# Reading a minibinder interface through its mutants

The target is a bacterial [Fe-S]-binding protein, or possibly one domain of it.

Target sequence: MKVSTKVRYATSAILDIALFGQEKAVSISIISRRQKISKDYLEQLFRKLKIAQIITSQKGVYGGYKLNRKPEDITLKNIFEAVGEPTKPVFCLTDITACQNAKSCLTRTFWQELEQSINKFLQEKTIAELMIR

Starting binder: YDAEVAAVEDAVAFRAAQREIERSINLELLAIQVSFGFYNARQAREGVRELDEEDRAEEEADRRRLRRARAQ

In silico complex, binder last:
Amino acid sequence: MKVSTKVRYATSAILDIALFGQEKAVSISIISRRQKISKDYLEQLFRKLKIAQIITSQKGVYGGYKLNRKPEDITLKNIFEAVGEPTKPVFCLTDITACQNAKSCLTRTFWQELEQSINKFLQEKTIAELMIR
Amino acid sequence: YDAEVAAVEDAVAFRAAQREIERSINLELLAIQVSFGFYNARQAREGVRELDEEDRAEEEADRRRLRRARAQ
Repeated sequence: MKVSTKVRYATSAILDIALFGQEKAVSISIISRRQKISKDYLEQLFRKLKIAQIITSQKGVYGGYKLNRKPEDITLKNIFEAVGEPTKPVFCLTDITACQNAKSCLTRTFWQELEQSINKFLQEKTIAELMIR
Repeated sequence: YDAEVAAVEDAVAFRAAQREIERSINLELLAIQVSFGFYNARQAREGVRELDEEDRAEEEADRRRLRRARAQ
């Protein structure tokens, strides 16, 4: 499993807002130019992030986006879920008959443990921790 | 001049720091998957190589942007 472009761009945009939007909301056009992400794509991501209550928008000519949570309360798992990115390593964890690789109970337990380890890692990484780097 | 160059330098530095963060995340995910036997050593090296190639392409693009900004 690897971080998709969708999650990469969402995380990059959230970090941008966290670093540059502490006092004033950050415009989507500035984020688009700074991150080299198309404005249209960024709007799609921001719609999902607003629904998930990770970011909030401010209206007006000088409006933009701000974080709706403290950086320490935004996890990578929150971002994965907000943009609809799956965190399961294989589909067959939901149905053993759907995957040839999951024909044994031992194999299913192994994949479940892998999923749990991935989810633990994603839940432990916060935006605040990433900002320190 | 100095303000425009500084803005490009800041953007490039910010993107470089983000690439390092993304690399760290992907390496951790890869390490978890290797420890469970989902990937073997060859697959792990290929995964790292792919990450390196992506980062190198983005770095090169940013170097070109810096050269243009500095040359005016």

Every structure and every effect on binding here is a computational judgment from a model of the complex, with nothing measured.

## The first helix and the target surface beneath it

Problem: What does L29F, a larger hydrophobic side chain in the binder's first helix, do to the starting design?

Solution: The mutant ranks lower, and the start remains the working design. Neither sequence is placed reliably on the target, so there are no trustworthy contacts to explain the difference.

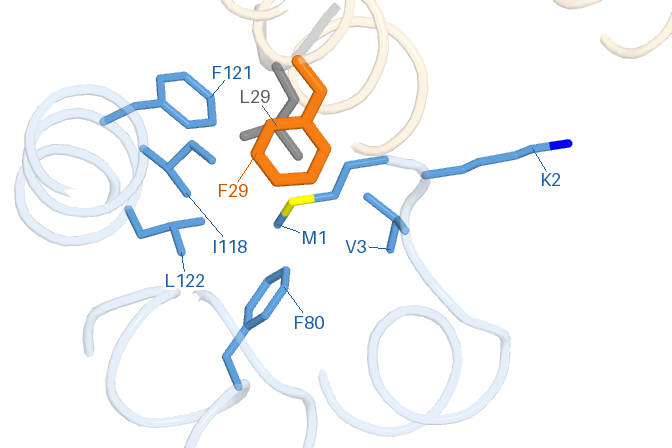
L29F near target V3, F80 and F121, with the old side chain in gray, the new one in orange and target residues in blue. In every panel, a dashed line is a polar contact in that particular model; the text counts only contacts that most of the models share.

Problem: How does E22N, which removes a charge from the same helix, fare?

Solution: It ranks far higher and becomes the working design. The binder now has a well-defined placement, with its N22 against target R8. A short, neutral side chain may fit this spot better, though the contact alone does not explain the gain, since glutamate would normally suit an arginine neighbor.

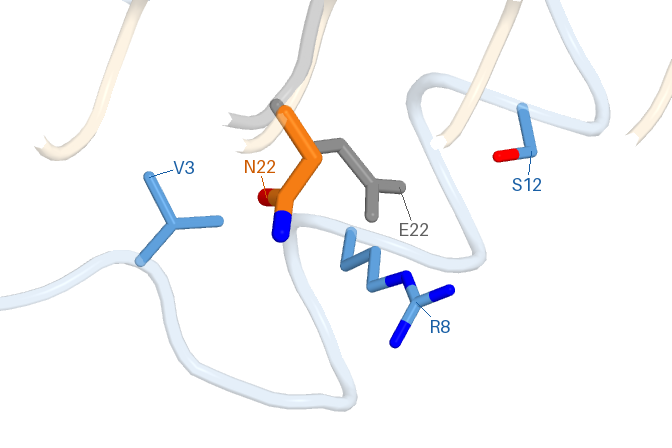
E22N with target V3, R8 and S12.

Problem: What happens when Q18N shortens an amide one turn earlier?

Solution: The ranking hardly moves, so binder Q18 stays. Glutamine hydrogen bonds to target S12, whereas asparagine bonds to target Q35, and binder F14 adds contact with target L15. One polar link appears to substitute for another.

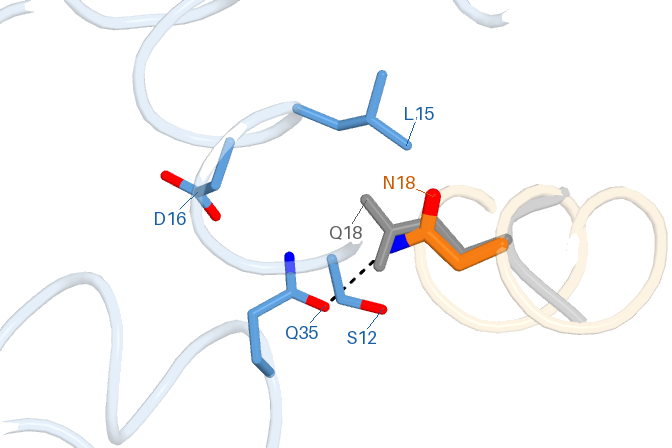
Q18N among target S12, L15, D16 and Q35.

Problem: Farther along the helix, what comes of the polar substitution I32Q?

Solution: The calculation strongly disfavors it. Binder I32 rests against target F121, and with glutamine the complex is no longer predicted with confidence. An amide is probably a poor replacement for hydrocarbon beside that aromatic ring.

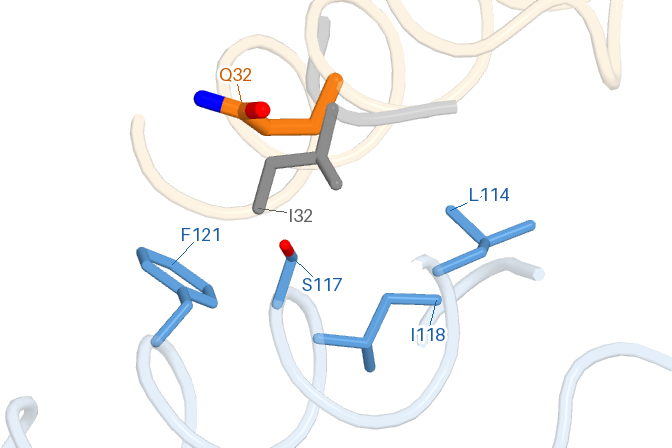
I32Q with target L114, S117, I118 and F121.

Problem: How does N22F/N26Q, enlarging two mid-helix side chains, compare?

Solution: The predicted effect is negative, and both asparagines stay. Binder F22 keeps contact with target R8 and adds T11. Binder Q26 retains the hydrogen bond to the target's V3 backbone and adds one to M1, but leans on K2 instead of V3. Elsewhere, binder Q18 loses its bond to target S12. New contacts need not mean a better fit, and neither mutation can be blamed alone.

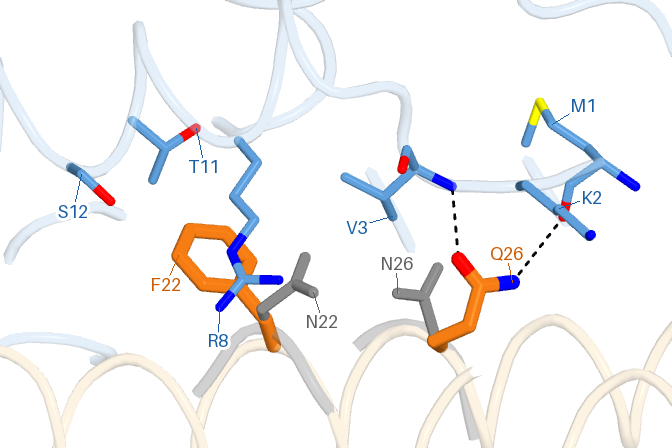
N22F/N26Q with target M1, K2, V3, R8, T11 and S12.

Problem: What about an aromatic ring at binder position 32, with I32Y?

Solution: This mutant ranks far lower. The isoleucine's contact with target F121 gives way to an uncertain placement of the whole binder. Taken with the glutamine result, this suggests that the site prefers a compact, nonpolar side chain.

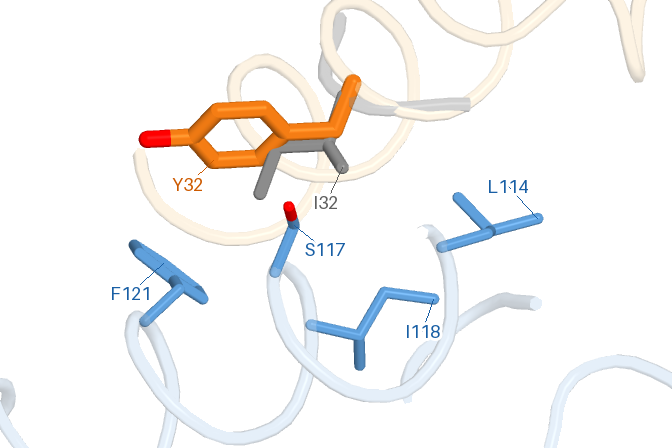
I32Y beside target L114, S117, I118 and F121.

## Charged flanks and the hydrophobic face

Problem: What does reversing a charge in the binder's second helix, with R65D, do?

Solution: The predicted effect is neutral, and the mutation is not kept. Binder R65 lies close to the similarly charged target K36, and aspartate turns that pairing into a salt bridge. However, binder R15 now sits near the same lysine, which may offset the benefit.

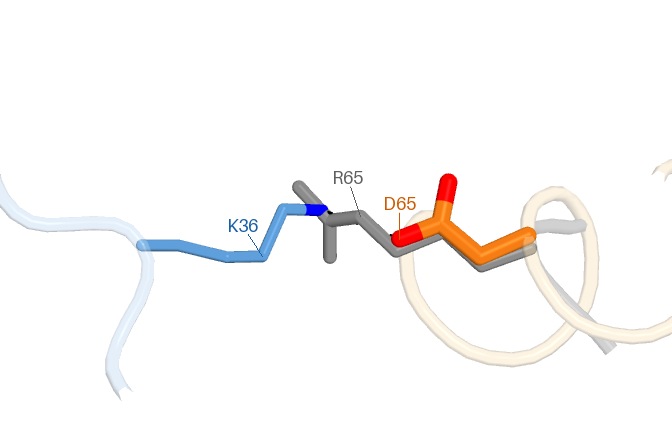
R65D next to target K36.

Problem: Where does F14E/L29Y, a pair of first-helix mutations, rank?

Solution: It falls far below the working design. Binder F14 had nestled among target D16, L19, F20, R34 and Q35, while binder L29 met target F121. The mutant has no dependable placement. A charge near target D16 or extra bulk near target F121 could each be responsible.

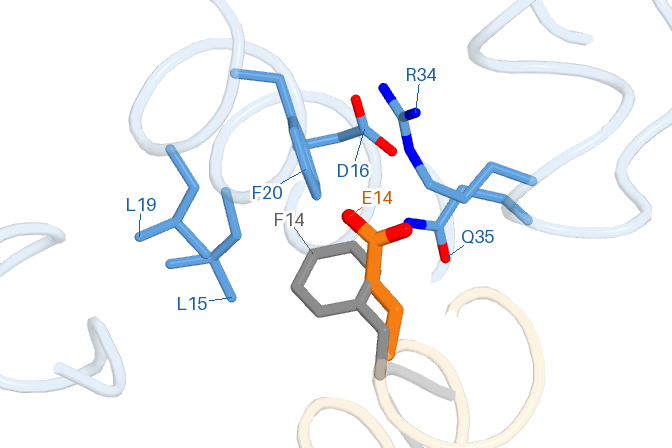
F14E with target L15, D16, L19, F20, R34 and Q35.

Problem: What follows when Q33V puts a small hydrophobic residue late in the first helix?

Solution: The predicted effect is strongly negative. Binder Q33 lies against target M1 and hydrogen bonds to its backbone. Valine's side chain has neither that reach nor a bonding group, which may be why the model cannot settle on a complex.

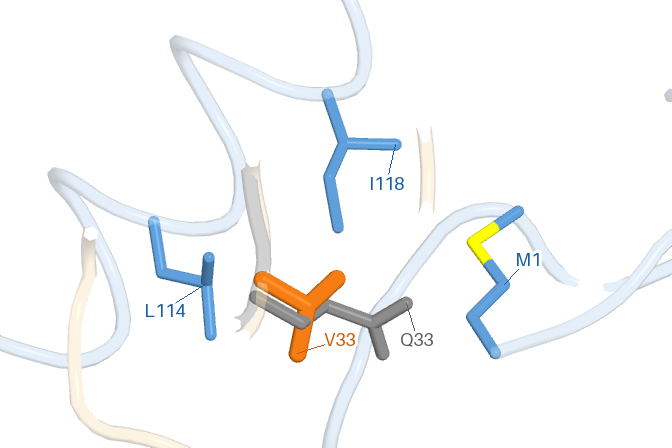
Q33V near target M1, L114 and I118.

Problem: Does the ranking change when E58S trims an acidic residue in the second helix?

Solution: It stays about level, and binder E58 is retained. Serine gives up the salt bridge to target R8, but binder D55 forms one instead. A nearby acid seems able to cover the loss.

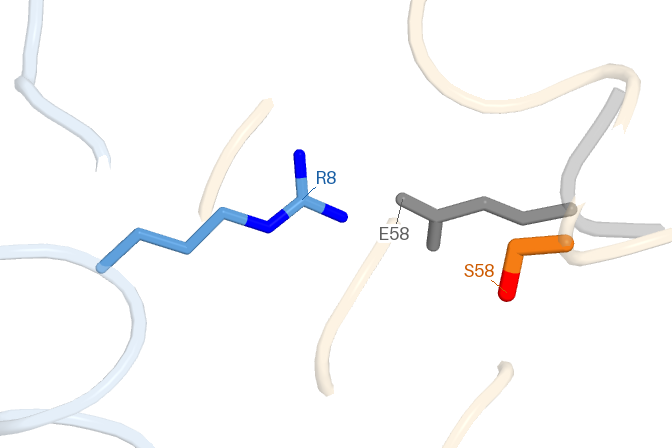
E58S and target R8.

Problem: Back on the first helix, how is L29H received?

Solution: It is heavily disfavored. Leucine contacts target F121, while the histidine mutant cannot be positioned with confidence. Phenylalanine also ranked lower here, so the ring's shape may matter as well as its polarity.

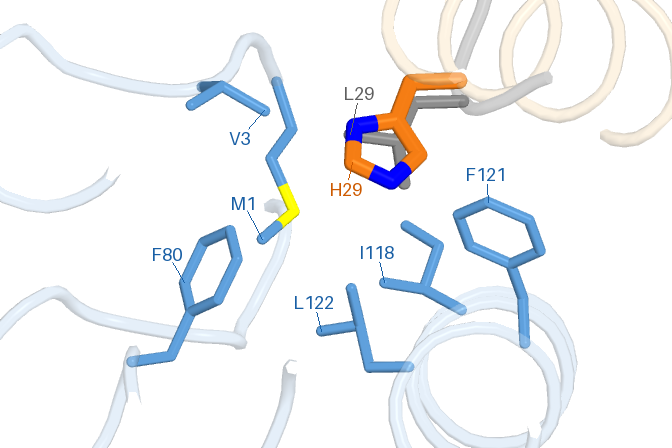
L29H among target V3, F80, I118, F121 and L122.

Problem: Next door, what does the change from acidic to hydrophobic in E28I bring?

Solution: The mutant ranks much lower. Binder E28 also lies against target F121, and isoleucine leaves the binding arrangement uncertain. That contact does not explain the drop, but evidently an aromatic neighbor is no guarantee that a greasier residue will be favored.

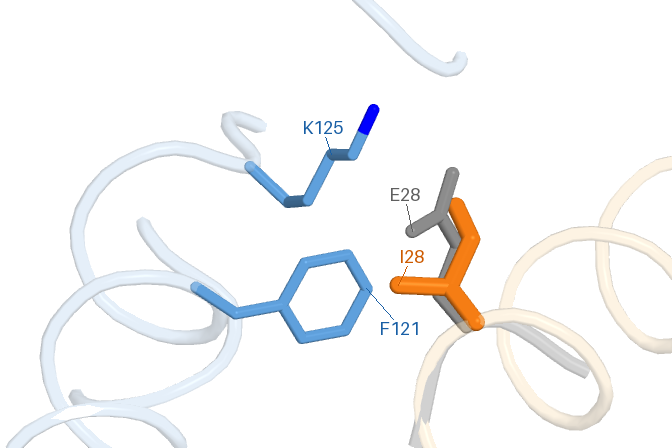
E28I with target F121 and K125.

## The target's N-terminus and the surrounding patches

Problem: What happens when G47F adds a large side chain to the second helix?

Solution: The predicted effect is positive, and G47F joins E22N in the working design. Glycine had no consistent target contact, whereas phenylalanine lies against target K2. That lysine also gains a salt bridge from binder E50 and contact with binder L51, while binder Q33 reaches target I118. Lysine has a hydrocarbon stem and a charged tip, and this arrangement plausibly serves both.

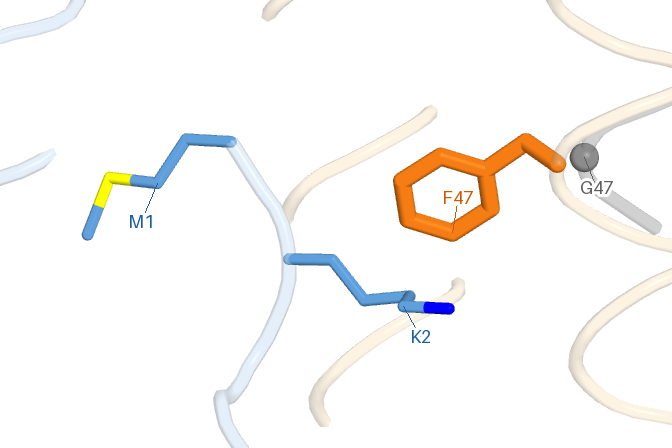
G47F beside target M1 and K2.

Problem: On this background, how does L29F/E58D, with one mutation in each helix, perform?

Solution: It ranks far lower. Where leucine met target F121, binder F29 also touches target M1, K2, V3, F80 and L122. Yet binder D58 loses the salt bridge to target R8, and binder I25 loses contact with target L130. The ring may shift the helix, although the mutations' effects cannot be separated here.

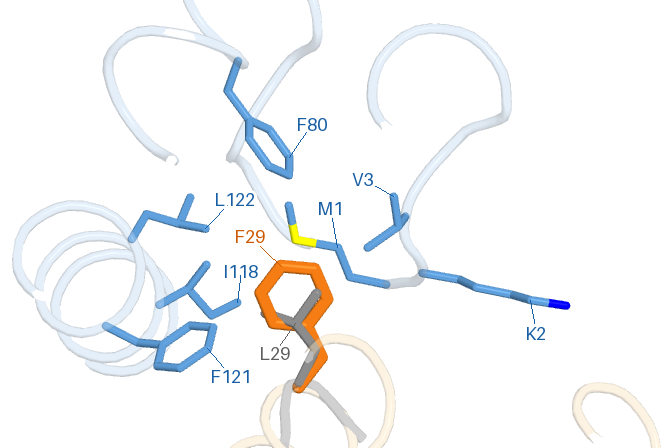
L29F amid target M1, K2, V3, F80, F121 and L122.

Problem: What is the effect of N26T/F36Y, in the middle and near the end of the first helix?

Solution: The calculation disfavors the pair. Binder T26 only grazes target V3 and lacks asparagine's bond to its backbone. Binder Y36 stays against target F110, E113 and L114 and now hydrogen bonds to S117. Binder I25 and L51 also lose touch with target V3 and K2, respectively. A looser hold on the target's N-terminus is a plausible cause, but neither mutation is tested alone.

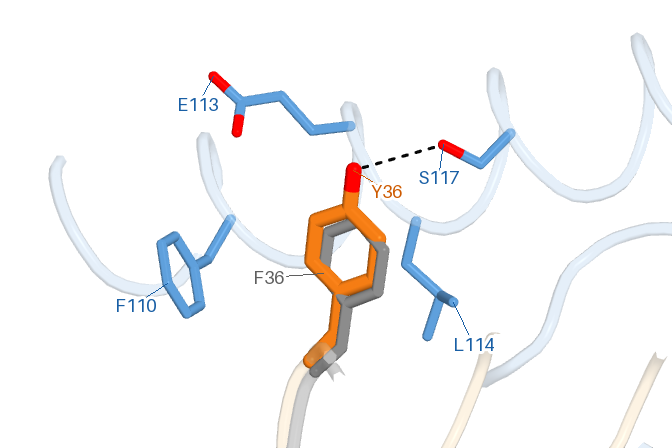
F36Y with target F110, E113, L114 and S117.

Problem: How does F14R/I32P, at two widely spaced first-helix positions, compare?

Solution: Its predicted effect is sharply negative. No reliable complex remains to replace the contacts of binder F14 around target L19 and F20, or of binder I32 with target F121. Proline tends to disrupt helices, and arginine brings charge to a partly hydrophobic patch, so either could contribute.

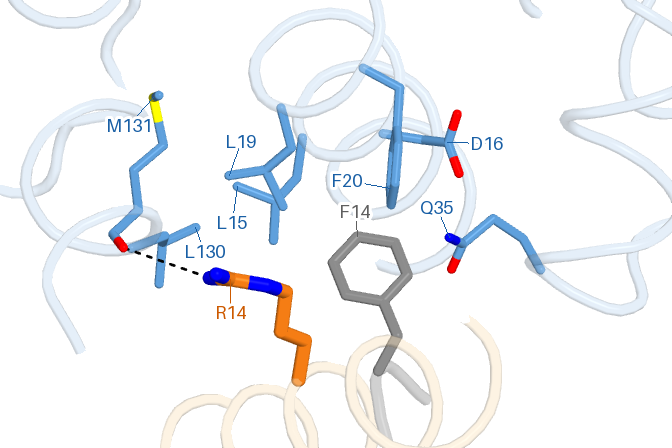
F14R near target L15, D16, L19, F20 and Q35.

Problem: What does F38V, a smaller side chain in the loop between the binder's helices, change?

Solution: The ranking is essentially unchanged, and binder F38 stays. Phenylalanine touches target V90, W111 and L114, while valine keeps only W111. Binder I32 gains contact with target S117 as binder Q33 loses target I118. The loop position appears to tolerate a smaller hydrophobic residue.

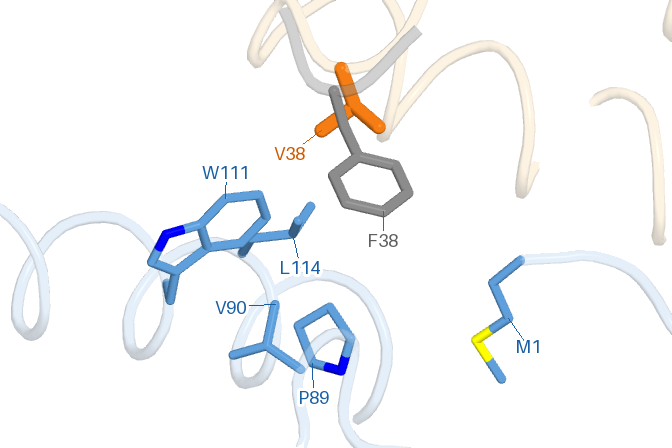
F38V with target P89, V90, W111 and L114.

Problem: What results from Y1G/Q18N, which alters the binder's first residue and shortens a first-helix amide?

Solution: The mutant ranks higher, and both mutations enter the working design. Binder position 1 has no lasting target contact before or after. Binder N18 trades glutamine's hydrogen bonds with target S12 for one with target Q35. Q18N alone was neutral before G47F was present, so the gain could reflect Y1G, the changed background or the combination. The contacts do not settle it.

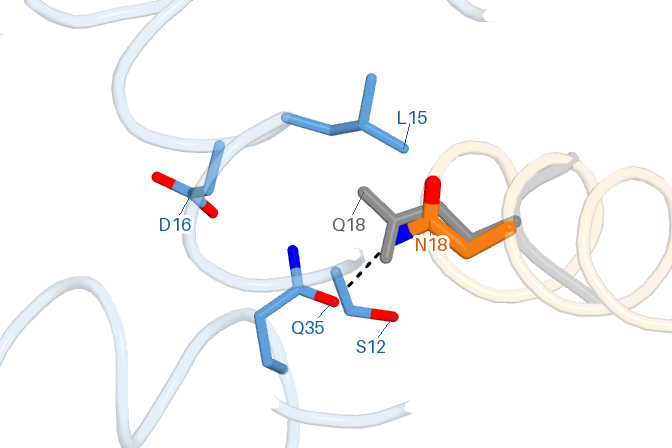
Q18N alongside target S12, L15, D16 and Q35.

Problem: How does N26K, a long, positively charged side chain in the middle of the first helix, fare?

Solution: It is strongly disfavored, and the working design stands. Binder N26 sits against target V3 and bonds to its backbone, while lysine leaves the binder without a convincing placement. Glutamine and threonine also appeared here in lower-ranked mutants, consistent with a preference for a short amide.

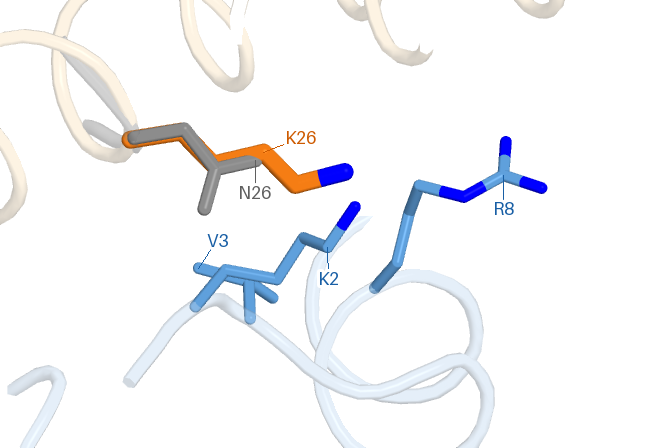
N26K with target K2, V3 and R8.

## The whole interface

The best design of the series carries Y1G/Q18N/E22N/G47F. It ranks far above the start and has a confidently predicted interface.

Final binder: GDAEVAAVEDAVAFRAANREINRSINLELLAIQVSFGFYNARQAREFVRELDEEDRAEEEADRRRLRRARAQ

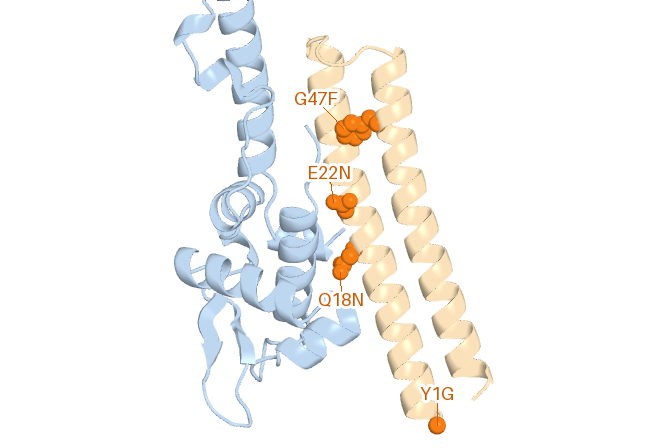
The final complex, with the target in pale blue, the binder in pale orange and side chains that differ from the start as orange spheres.

The predictions favor a long binder helix that joins the target's hydrophobic patches. At one end, aromatic binder F14 covers target L15, L19 and F20. In the middle, binder I21 and I25 meet target L130, and binder I25, E28, L29 and I32 gather around target F121. At the other end, binder F36 and F38 cover the region around target W111 and L114. Single mutations support leucine at 29, isoleucine at 32 and glutamate at 28, while the case for F14 rests on its contacts and on paired mutations.

The calculation also favors well-placed amides: binder N22 beside target R8, and binder N26 and Q33 bonding to the backbone of the target's N-terminus. On the second helix, it prefers phenylalanine to glycine at 47, with binder E50 and L51 helping to surround target K2. Binder positions 18, 38, 58 and 65 look more forgiving, each accepting a substitution with little predicted change.

What the predictions advise against is a ring at binder position 29, a polar or bulky residue at 32, glutamate at 22, lysine at 26, and a branched hydrophobic residue in place of E28 or Q33. Across this surface, they favor matching each side chain's size and bonding ability to its site over simply adding contact.